# Mutating a nanobody against a Synechococcales PIN domain protein

One helical arginine stood out on the target, a PIN domain-containing protein from Synechococcales. In the starting model, the nanobody's CDR2 loop gathered around it, combining a salt bridge with hydrogen bonds and side-chain packing. The structures and binding effects described here all came from prediction, so treat them as plausible guesses rather than measurements.

Target sequence: MERKRLVLDANILIRGCFGRRVRAVLADHADQADFFVAQAAFSEASRYVADLAGRRGLDAAVCTEALHSLLSIVQVVDDELLEHARDEALARIRDPEDWPTLALSLQLECAVWTEDQDFFGTGVATWTCATVERYLRG

Starting nanobody (VHH, 116 residues): EVKLVESGGGLVQPGGSLRLSCAASGSLSSLLNVGWYRQTPGKQRDLVADILFNGSAYYGDSVKGRFTISRDNTKNTVYLQMNSLKPEDTAVYYCYGTYGTTRPYWGQGTQVTVSS

Co-folded model of the target and the binder:
Amino acid sequence: MERKRLVLDANILIRGCFGRRVRAVLADHADQADFFVAQAAFSEASRYVADLAGRRGLDAAVCTEALHSLLSIVQVVDDELLEHARDEALARIRDPEDWPTLALSLQLECAVWTEDQDFFGTGVATWTCATVERYLRG
Amino acid sequence: EVKLVESGGGLVQPGGSLRLSCAASGSLSSLLNVGWYRQTPGKQRDLVADILFNGSAYYGDSVKGRFTISRDNTKNTVYLQMNSLKPEDTAVYYCYGTYGTTRPYWGQGTQVTVSS
């Protein structure tokens, strides 16, 4: 069976940092699927995690390590590699800040794992935490 | 697009209680973080309380022990129970929510006035 591919948005990485569901899905399917994130989305998740840790008095180093631990499975794709798809992604996405995630999905011809409705109507398939394993198992 | 609508503000005497509600038009469970900020004239917005997707709640120091945040995913509503209110709690209270990578969604604000 051909390996499935899936692009994660920043929301999913943050959930993986502070919850168990995303980590379990990644670990359960790592030998049969490839997972990707745009560099810009990873940077956004990093900023969010640092800000949250500061506001809540959490150990920022621990939170950052939890986020980085996901990279043992999730591959970061440099933004420079997405420039070819940039204009097409910007034309389709409602929030311009999401263009790198959409561009990566277009370039890899694969779905996006997201909880964000901004990807509706962009022409790529989307899967939520509740539905993603249906895709991965199929 | 998520729209947030606050209710429950009003005038209350010191020592009194008030419960604020924030109704979300979209799925509340999709948001990473939902909560409340407040703003008094001439000051920056202050974080009052928020609650993560996993149920973890956080409170600002000035309200800890007096305020309780909760969420009801079946009603798509976030609540702020405010007890032992003080004149210093007088402010416009704003509900907010975020997906993490998008701009925060803000409600319109509801006035809370604590006065004799």

Numbering runs sequentially along each chain and follows no antibody scheme. Each round was built on, and compared with, the best design up to that point, called the parent sequence.

## Round 1: S29H, L31Y and L52R

In the binder, Ser29 made a backbone hydrogen bond to target Arg15, Leu31 grazed that arginine, and Leu52 lay against target Leu52 and Arg56. Mutating all three was predicted to destabilize the complex severely, and no reliable pose emerged. An arginine beside target Arg56 may have been repelled, but the mutations were not separated.

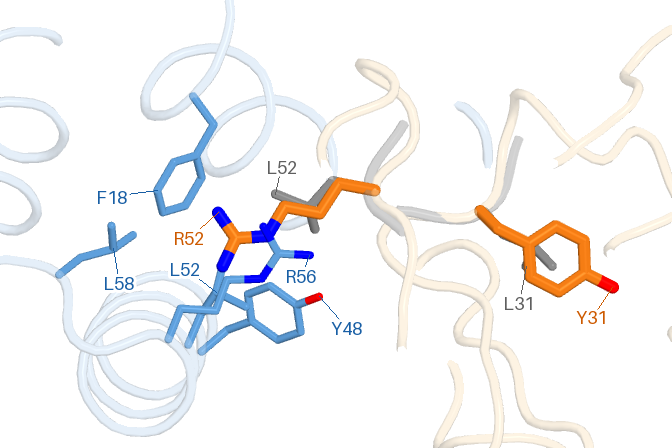
L52R and L31Y, overlaid on the parent pose near target Phe18, Tyr48, Leu52 and Arg56, with old side chains gray, new ones orange and target residues blue. These views use one predicted model apiece and draw its polar contacts as dashes; some don't hold up in repeat predictions, and the text doesn't count them.

## Round 2: T98R

Binder Thr98, in CDR3, only brushed target Tyr48. Arginine here was predicted to be strongly destabilizing and left the binder's placement uncertain. Its positive charge plausibly suited this area poorly, since target Arg55 and Arg56 lay nearby.

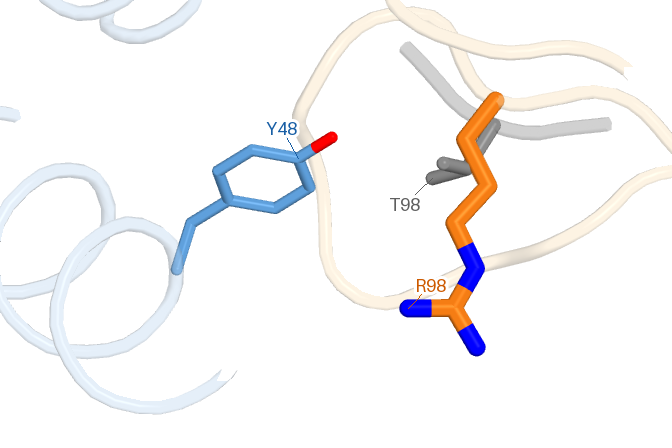
T98R beside target Tyr48.

## Round 3: F53A and T98F

Binder Phe53 rested on target Arg15, Phe18 and Gly19, while Thr98 sat at the edge of target Tyr48. The prediction for this pair was a large loss of stability, with no trustworthy pose. Removing the CDR2 ring, crowding CDR3 with a rigid new one, or both could have been responsible.

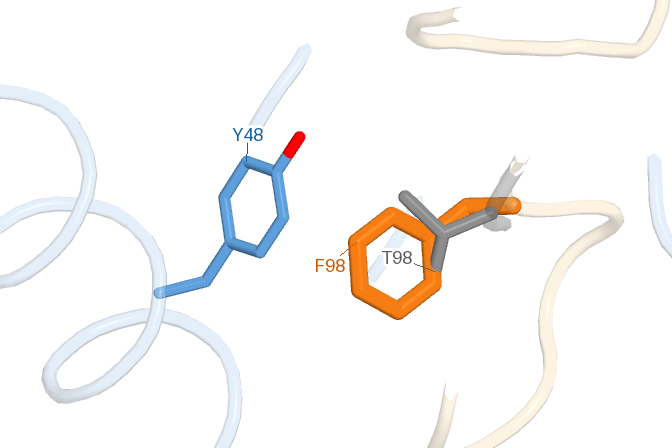
T98F near target Tyr48, overlaid on the parent pose.

## Round 4: T102S and R103K

In CDR3, Thr102 skimmed an acidic patch formed by target Asp95, Asp98, Asp116 and Asp118, and Arg103 just reached Asp95. These conservative mutations were predicted to stabilize the complex, and both entered the parent sequence. Ser102 only grazed target Asp95, and Lys103 had no consistent partner at this stage, so the contacts did not explain the gain.

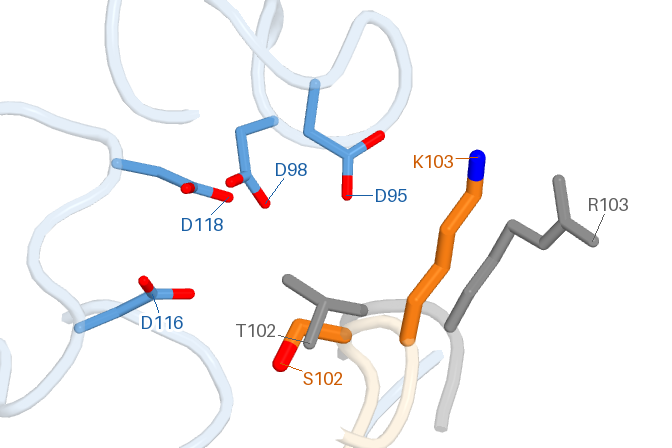
T102S and R103K by target Asp95, Asp98, Asp116 and Asp118.

## Round 5: I51H, L52A and G100S

Binder Ile51 lightly touched target Arg56, binder Leu52 sat against target Leu52 and Arg56, and Gly100 just met target Ile14 and Tyr48. Together the mutations were predicted to destabilize the complex greatly. Without a dependable pose the cause stayed open, although alanine would have given up much of the leucine's nonpolar surface.

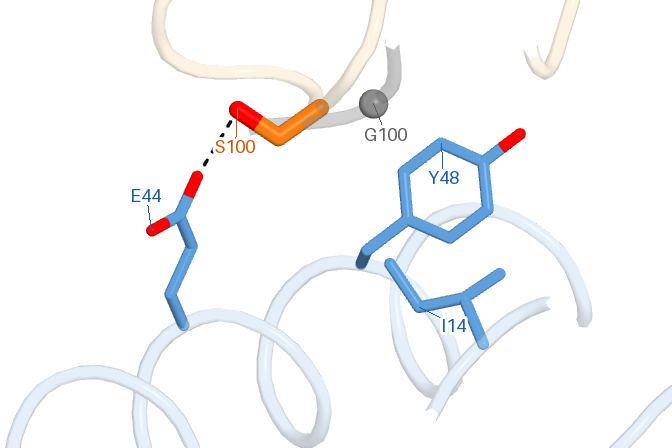
G100S near target Ile14, Glu44 and Tyr48.

## Round 6: S30E, L52A and S102K

Binder Ser30 hydrogen-bonded to target Glu115 and, through its backbone, to Arg15. Binder Leu52 still lay on target Leu52 and Arg56, and Ser102 brushed target Asp95. A far less stable complex was predicted, with no clear placement. Glutamate next to target Glu115 may have added repulsion to the loss of leucine packing.

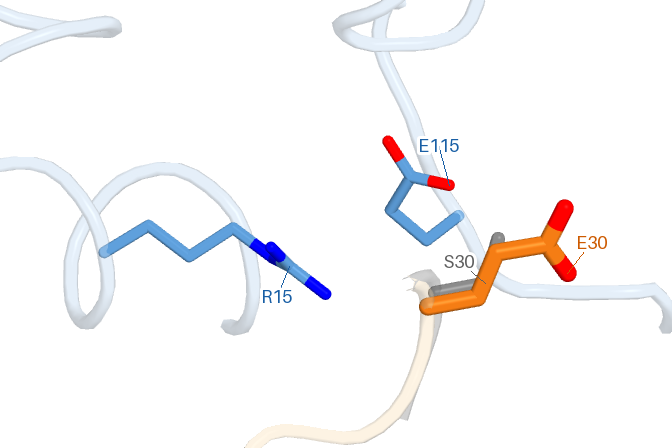
S30E with target Arg15 and Glu115.

## Round 7: D50E, F53M and Y58F

All three mutations fell in CDR2. Asp50 formed a salt bridge with target Arg56, Phe53 covered target Arg15, Phe18 and Gly19, and Tyr58 leaned on target Arg56 while hydrogen-bonding to the Arg55 backbone. The set was predicted to destabilize the complex sharply and gave no credible pose. Each swap looked mild, yet together they shifted a carboxylate and removed a ring and a hydroxyl, any of which might have mattered.

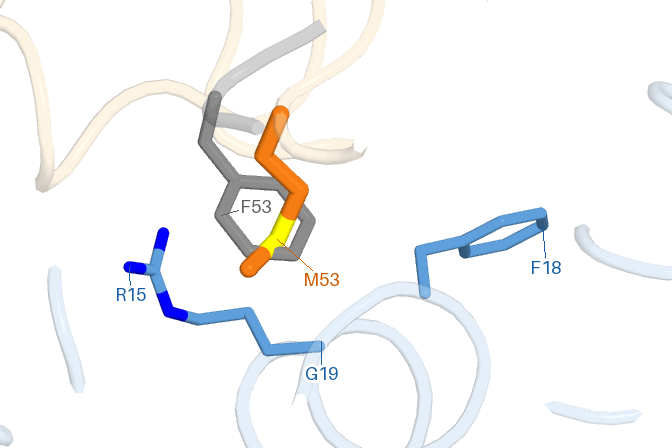
F53M against target Arg15, Phe18 and Gly19.

## Round 8: S30Y and D50E

Binder Ser30 sat against target Arg15 and Glu115, and Asp50 paired with target Arg56. Predicted stability fell steeply, and the binder could not be placed reliably. Tyrosine may have been too bulky for the serine's spot, or glutamate too long for the existing salt bridge geometry.

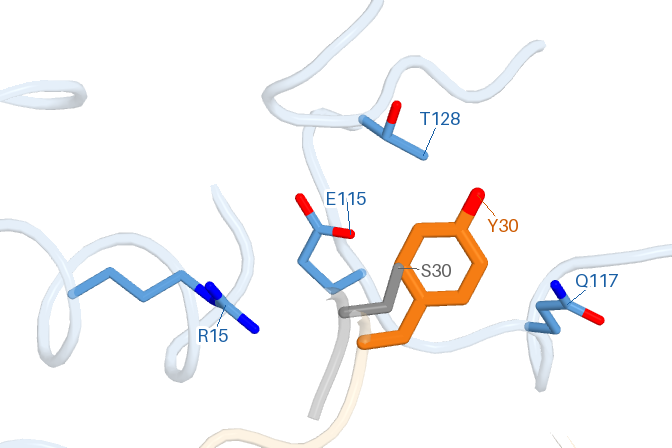
S30Y near target Arg15, Glu115, Gln117 and Thr128.

## Round 9: N33E

Binder Asn33, in CDR1, made only glancing contact with target Tyr48 and Arg56. Glutamate was predicted to stabilize the complex greatly and joined the parent sequence.

Glu33 hydrogen-bonded to target Tyr48 and formed a salt bridge with Arg55, although binder Thr101 stopped packing against Tyr48. The extra reach and negative charge probably let an underused position engage both the tyrosine hydroxyl and the arginine. Because it was made alone, this mutation could be credited with the gain.

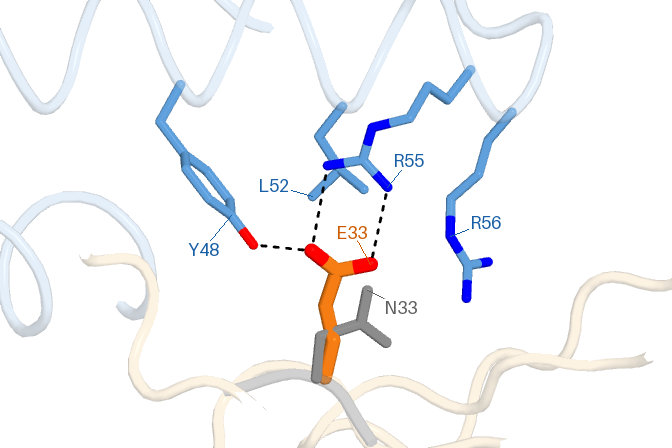
N33E among target Tyr48, Leu52, Arg55 and Arg56.

## Round 10: F53Q

The ring of binder Phe53 spanned target Arg15, Phe18 and Gly19. Replacing it with glutamine was predicted to destabilize the complex. Gln53 kept only the packing against Arg15, suggesting that a flexible polar side chain could not stand in for a broad nonpolar face.

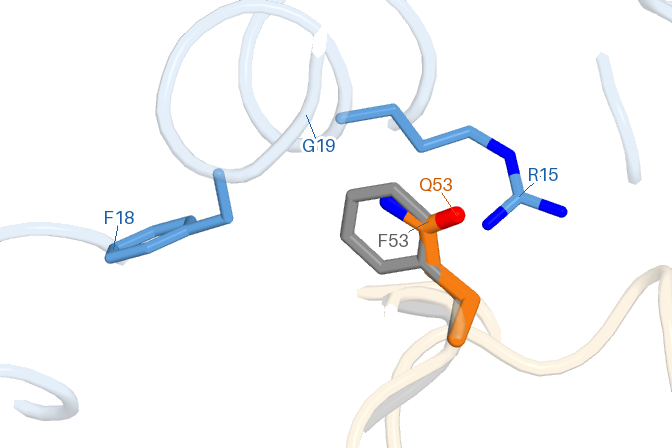
F53Q with target Arg15, Phe18 and Gly19.

## Round 11: D50G

Binder Asp50 was salt-bridged to target Arg56. With glycine there, the complex was predicted to be much less stable. Gly50 made no lasting contact, and binder Ser56 also lost its hydrogen bonds to Arg56, while binder Tyr58 gained packing against target Leu52. The aspartate probably both offset the arginine's charge and held it in place for its other partners.

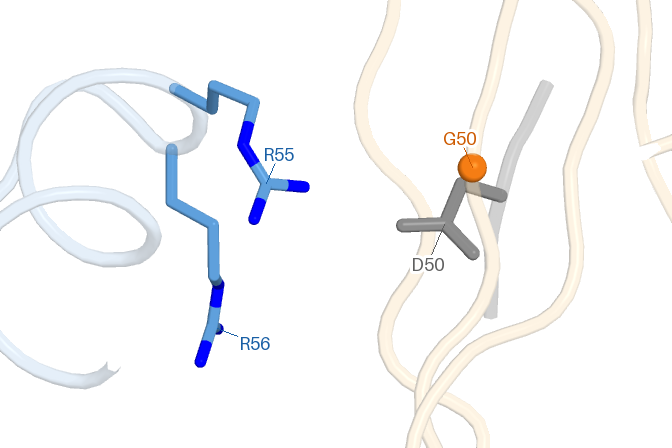
D50G beside target Arg55 and Arg56.

## Round 12: A57T, T98M and T101F

These binder residues all made marginal contacts: Ala57 with target Arg56, Thr98 with target Tyr48, and Thr101 with target Glu44 and Asp116. The combination was predicted to stabilize the complex and became the parent sequence.

Met98 now packed against target Tyr48, and Phe101 lay across target Arg47, Tyr48 and Asp51, while Thr57 stayed peripheral. Binder Glu33 also gained packing with Tyr48, and binder Ser30 and Leu32 reached target Asn11, though Ser30 lost its hydrogen bond to target Glu115. Fuller burial of Tyr48 was the likely benefit, but no mutation was isolated. That methionine fitted at position 98 suggested that length alone had not been arginine's problem.

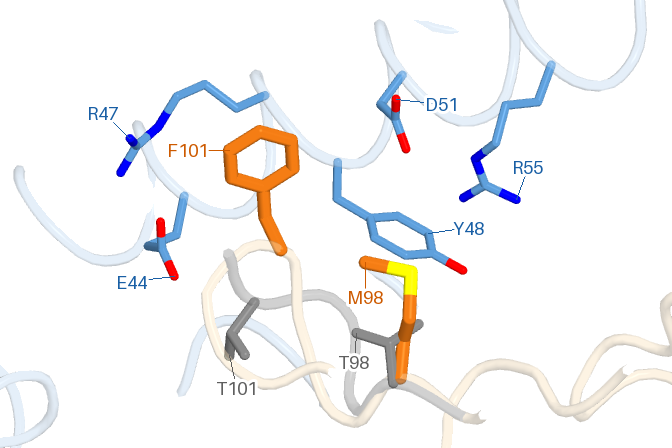
T101F and T98M near target Glu44, Arg47, Tyr48 and Asp51, with the old binder overlaid on the new pose.

## Round 13: L28I, V34I and Y99L

Binder Leu28 and Val34 had no regular contact with the target. Tyr99, by contrast, nestled among target Asp9, Asn11, Glu115 and Asp116, hydrogen-bonding to Asp9, Thr114 and the backbone of Glu115 and Asp116. The mutations were predicted to destabilize the complex.

Leu99 retained a backbone hydrogen bond to Asn11 and packing against Asp116, but the other hydrogen bonds were gone. Losing the tyrosine's ring and hydroxyl seemed the likeliest cause, though the isoleucines, still away from the target, could have acted indirectly.

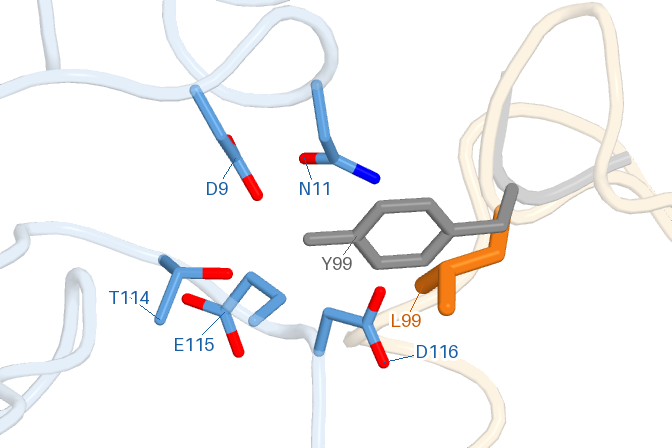
Y99L among target Asp9, Asn11, Thr114, Glu115 and Asp116.

## Round 14: F53A, Y99L and F101R

Binder Phe53 covered the patch around target Phe18, Tyr99 held its polar network around target Asp9, and Phe101 lay on target Arg47, Tyr48 and Asp51. Replacing these aromatics lowered the predicted stability.

Ala53 scarcely reached target Arg15, and Leu99 packed only against target Asp116. Arg101 formed salt bridges with target Glu44 and Asp98, which apparently fell short of repaying the lost packing and hydrogen bonds.

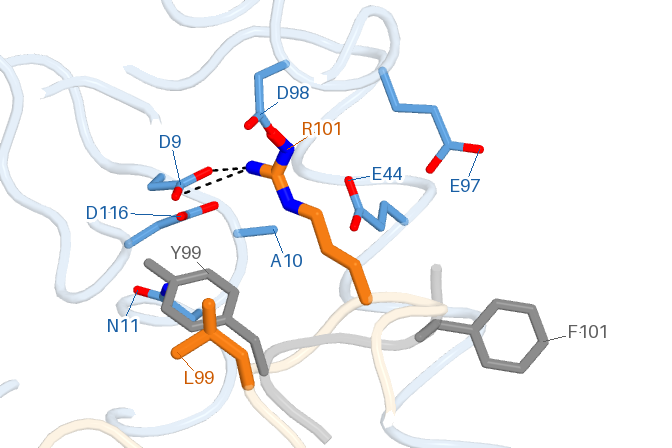
Y99L and F101R near target Asp9, Asn11, Glu44, Asp98 and Asp116.

## Round 15: S30D and L31F

The backbone of binder Ser30 hydrogen-bonded to target Asn11 and Arg15, and Leu31 grazed Arg15. This pair was predicted to destabilize the complex heavily. Phe31 remained marginal, while Asp30 kept the bond to Arg15 but pressed against target Glu115. Repulsion between the carboxylates was the most plausible explanation, although S30D was never tried alone.

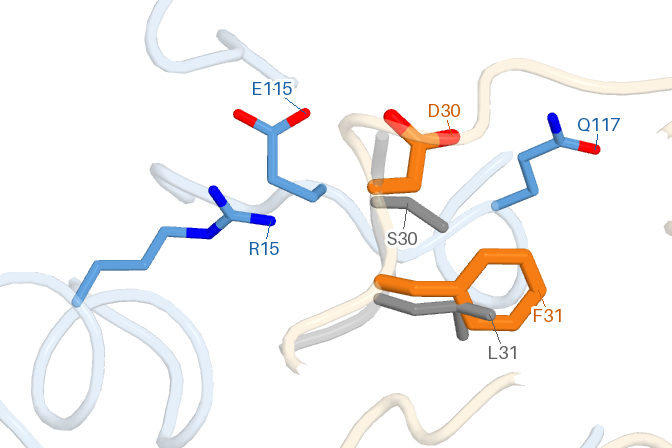
S30D and L31F by target Arg15, Glu115 and Gln117.

## Round 16: N54F, Y58I and S102V

Binder Asn54 hydrogen-bonded to the backbone of target Phe18, Tyr58 rested on target Arg56, and Ser102 by now hydrogen-bonded to target Glu44. A large destabilization was predicted.

Phe54 packed against Phe18 and Ile58 against Arg56, but Val102 only skimmed target Glu44 and Glu97. Binder Glu33 and Met98 also lost their packing with target Tyr48. Trading hydrogen bonds for nonpolar contact may have disturbed the wider fit.

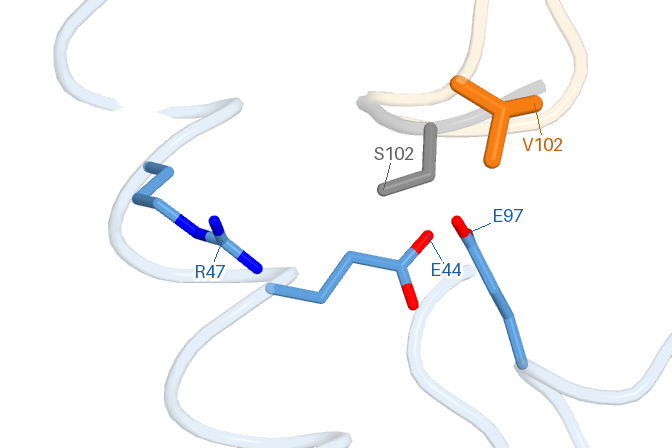
S102V near target Glu44, Arg47 and Glu97.

## Round 17: F53E

Binder Phe53 lay over target Phe18 and Gly19 and alongside the positively charged Arg15. Glutamate was predicted to make the complex far less stable.

Glu53 did form a salt bridge with Arg15, but it left Phe18 and Gly19 uncovered, and the bridge from binder Asp50 to target Arg55 disappeared. As with glutamine, the missing ring was the probable cause, perhaps compounded by the cost of stripping water from a charged group.

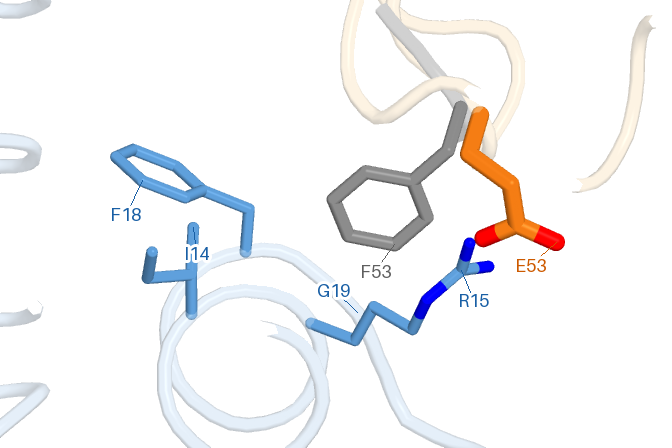
F53E with target Ile14, Arg15, Phe18 and Gly19.

## The resulting design: N33E, A57T, T98M, T101F, T102S and R103K

The best design was the parent sequence established in round 12, which also carried the mutations from rounds 4 and 9. It was predicted to form a much more stable complex than the starting nanobody, and its interface was modelled with confidence.

Final sequence: EVKLVESGGGLVQPGGSLRLSCAASGSLSSLLEVGWYRQTPGKQRDLVADILFNGSTYYGDSVKGRFTISRDNTKNTVYLQMNSLKPEDTAVYYCYGMYGFSKPYWGQGTQVTVSS

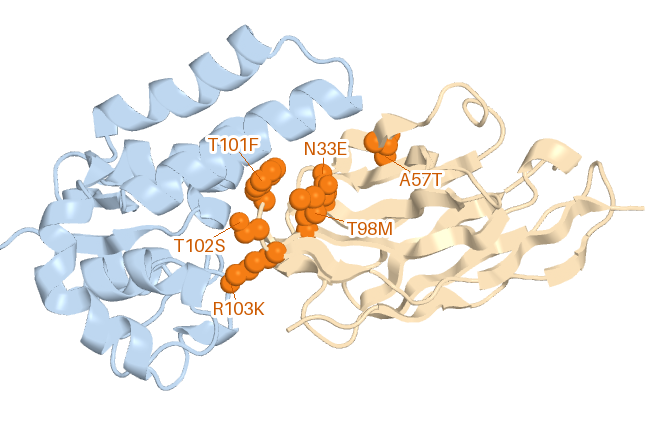
The whole final complex, with the target pale blue, the binder pale orange and side chains that differ from the start as orange spheres.

## What this target wants from a binder

The predictions favored acidic residues facing target Arg55 and Arg56, namely binder Glu33 and Asp50, each supported by a single mutation. Binder Leu52, Ser56 and Tyr58 completed the surroundings of Arg56. Single mutations also favored Phe53 over polar replacements on target Arg15, Phe18 and Gly19, even when the replacement made a salt bridge.

Combined mutations gave less direct support for nonpolar side chains at binder positions 98 and 101 around target Tyr48, for tyrosine at 99, and for small hydrogen-bonding residues at 30, 54 and 102. In the final model, binder Lys103 also bridged to target Asp95, Asp98, Asp116 and Asp118, although it had not done so when introduced.

The clearest things to avoid in the binder were arginine at 98, glycine at 50, and glutamine or glutamate at 53. More tentatively, the predictions argued against acidic or bulky residues at 30 beside target Glu115, against replacing binder Leu52 with alanine or arginine, and against lengthening Asp50 to glutamate. Overall, they favored keeping the established anchors and giving lightly engaged positions side chains that matched the neighboring target surface.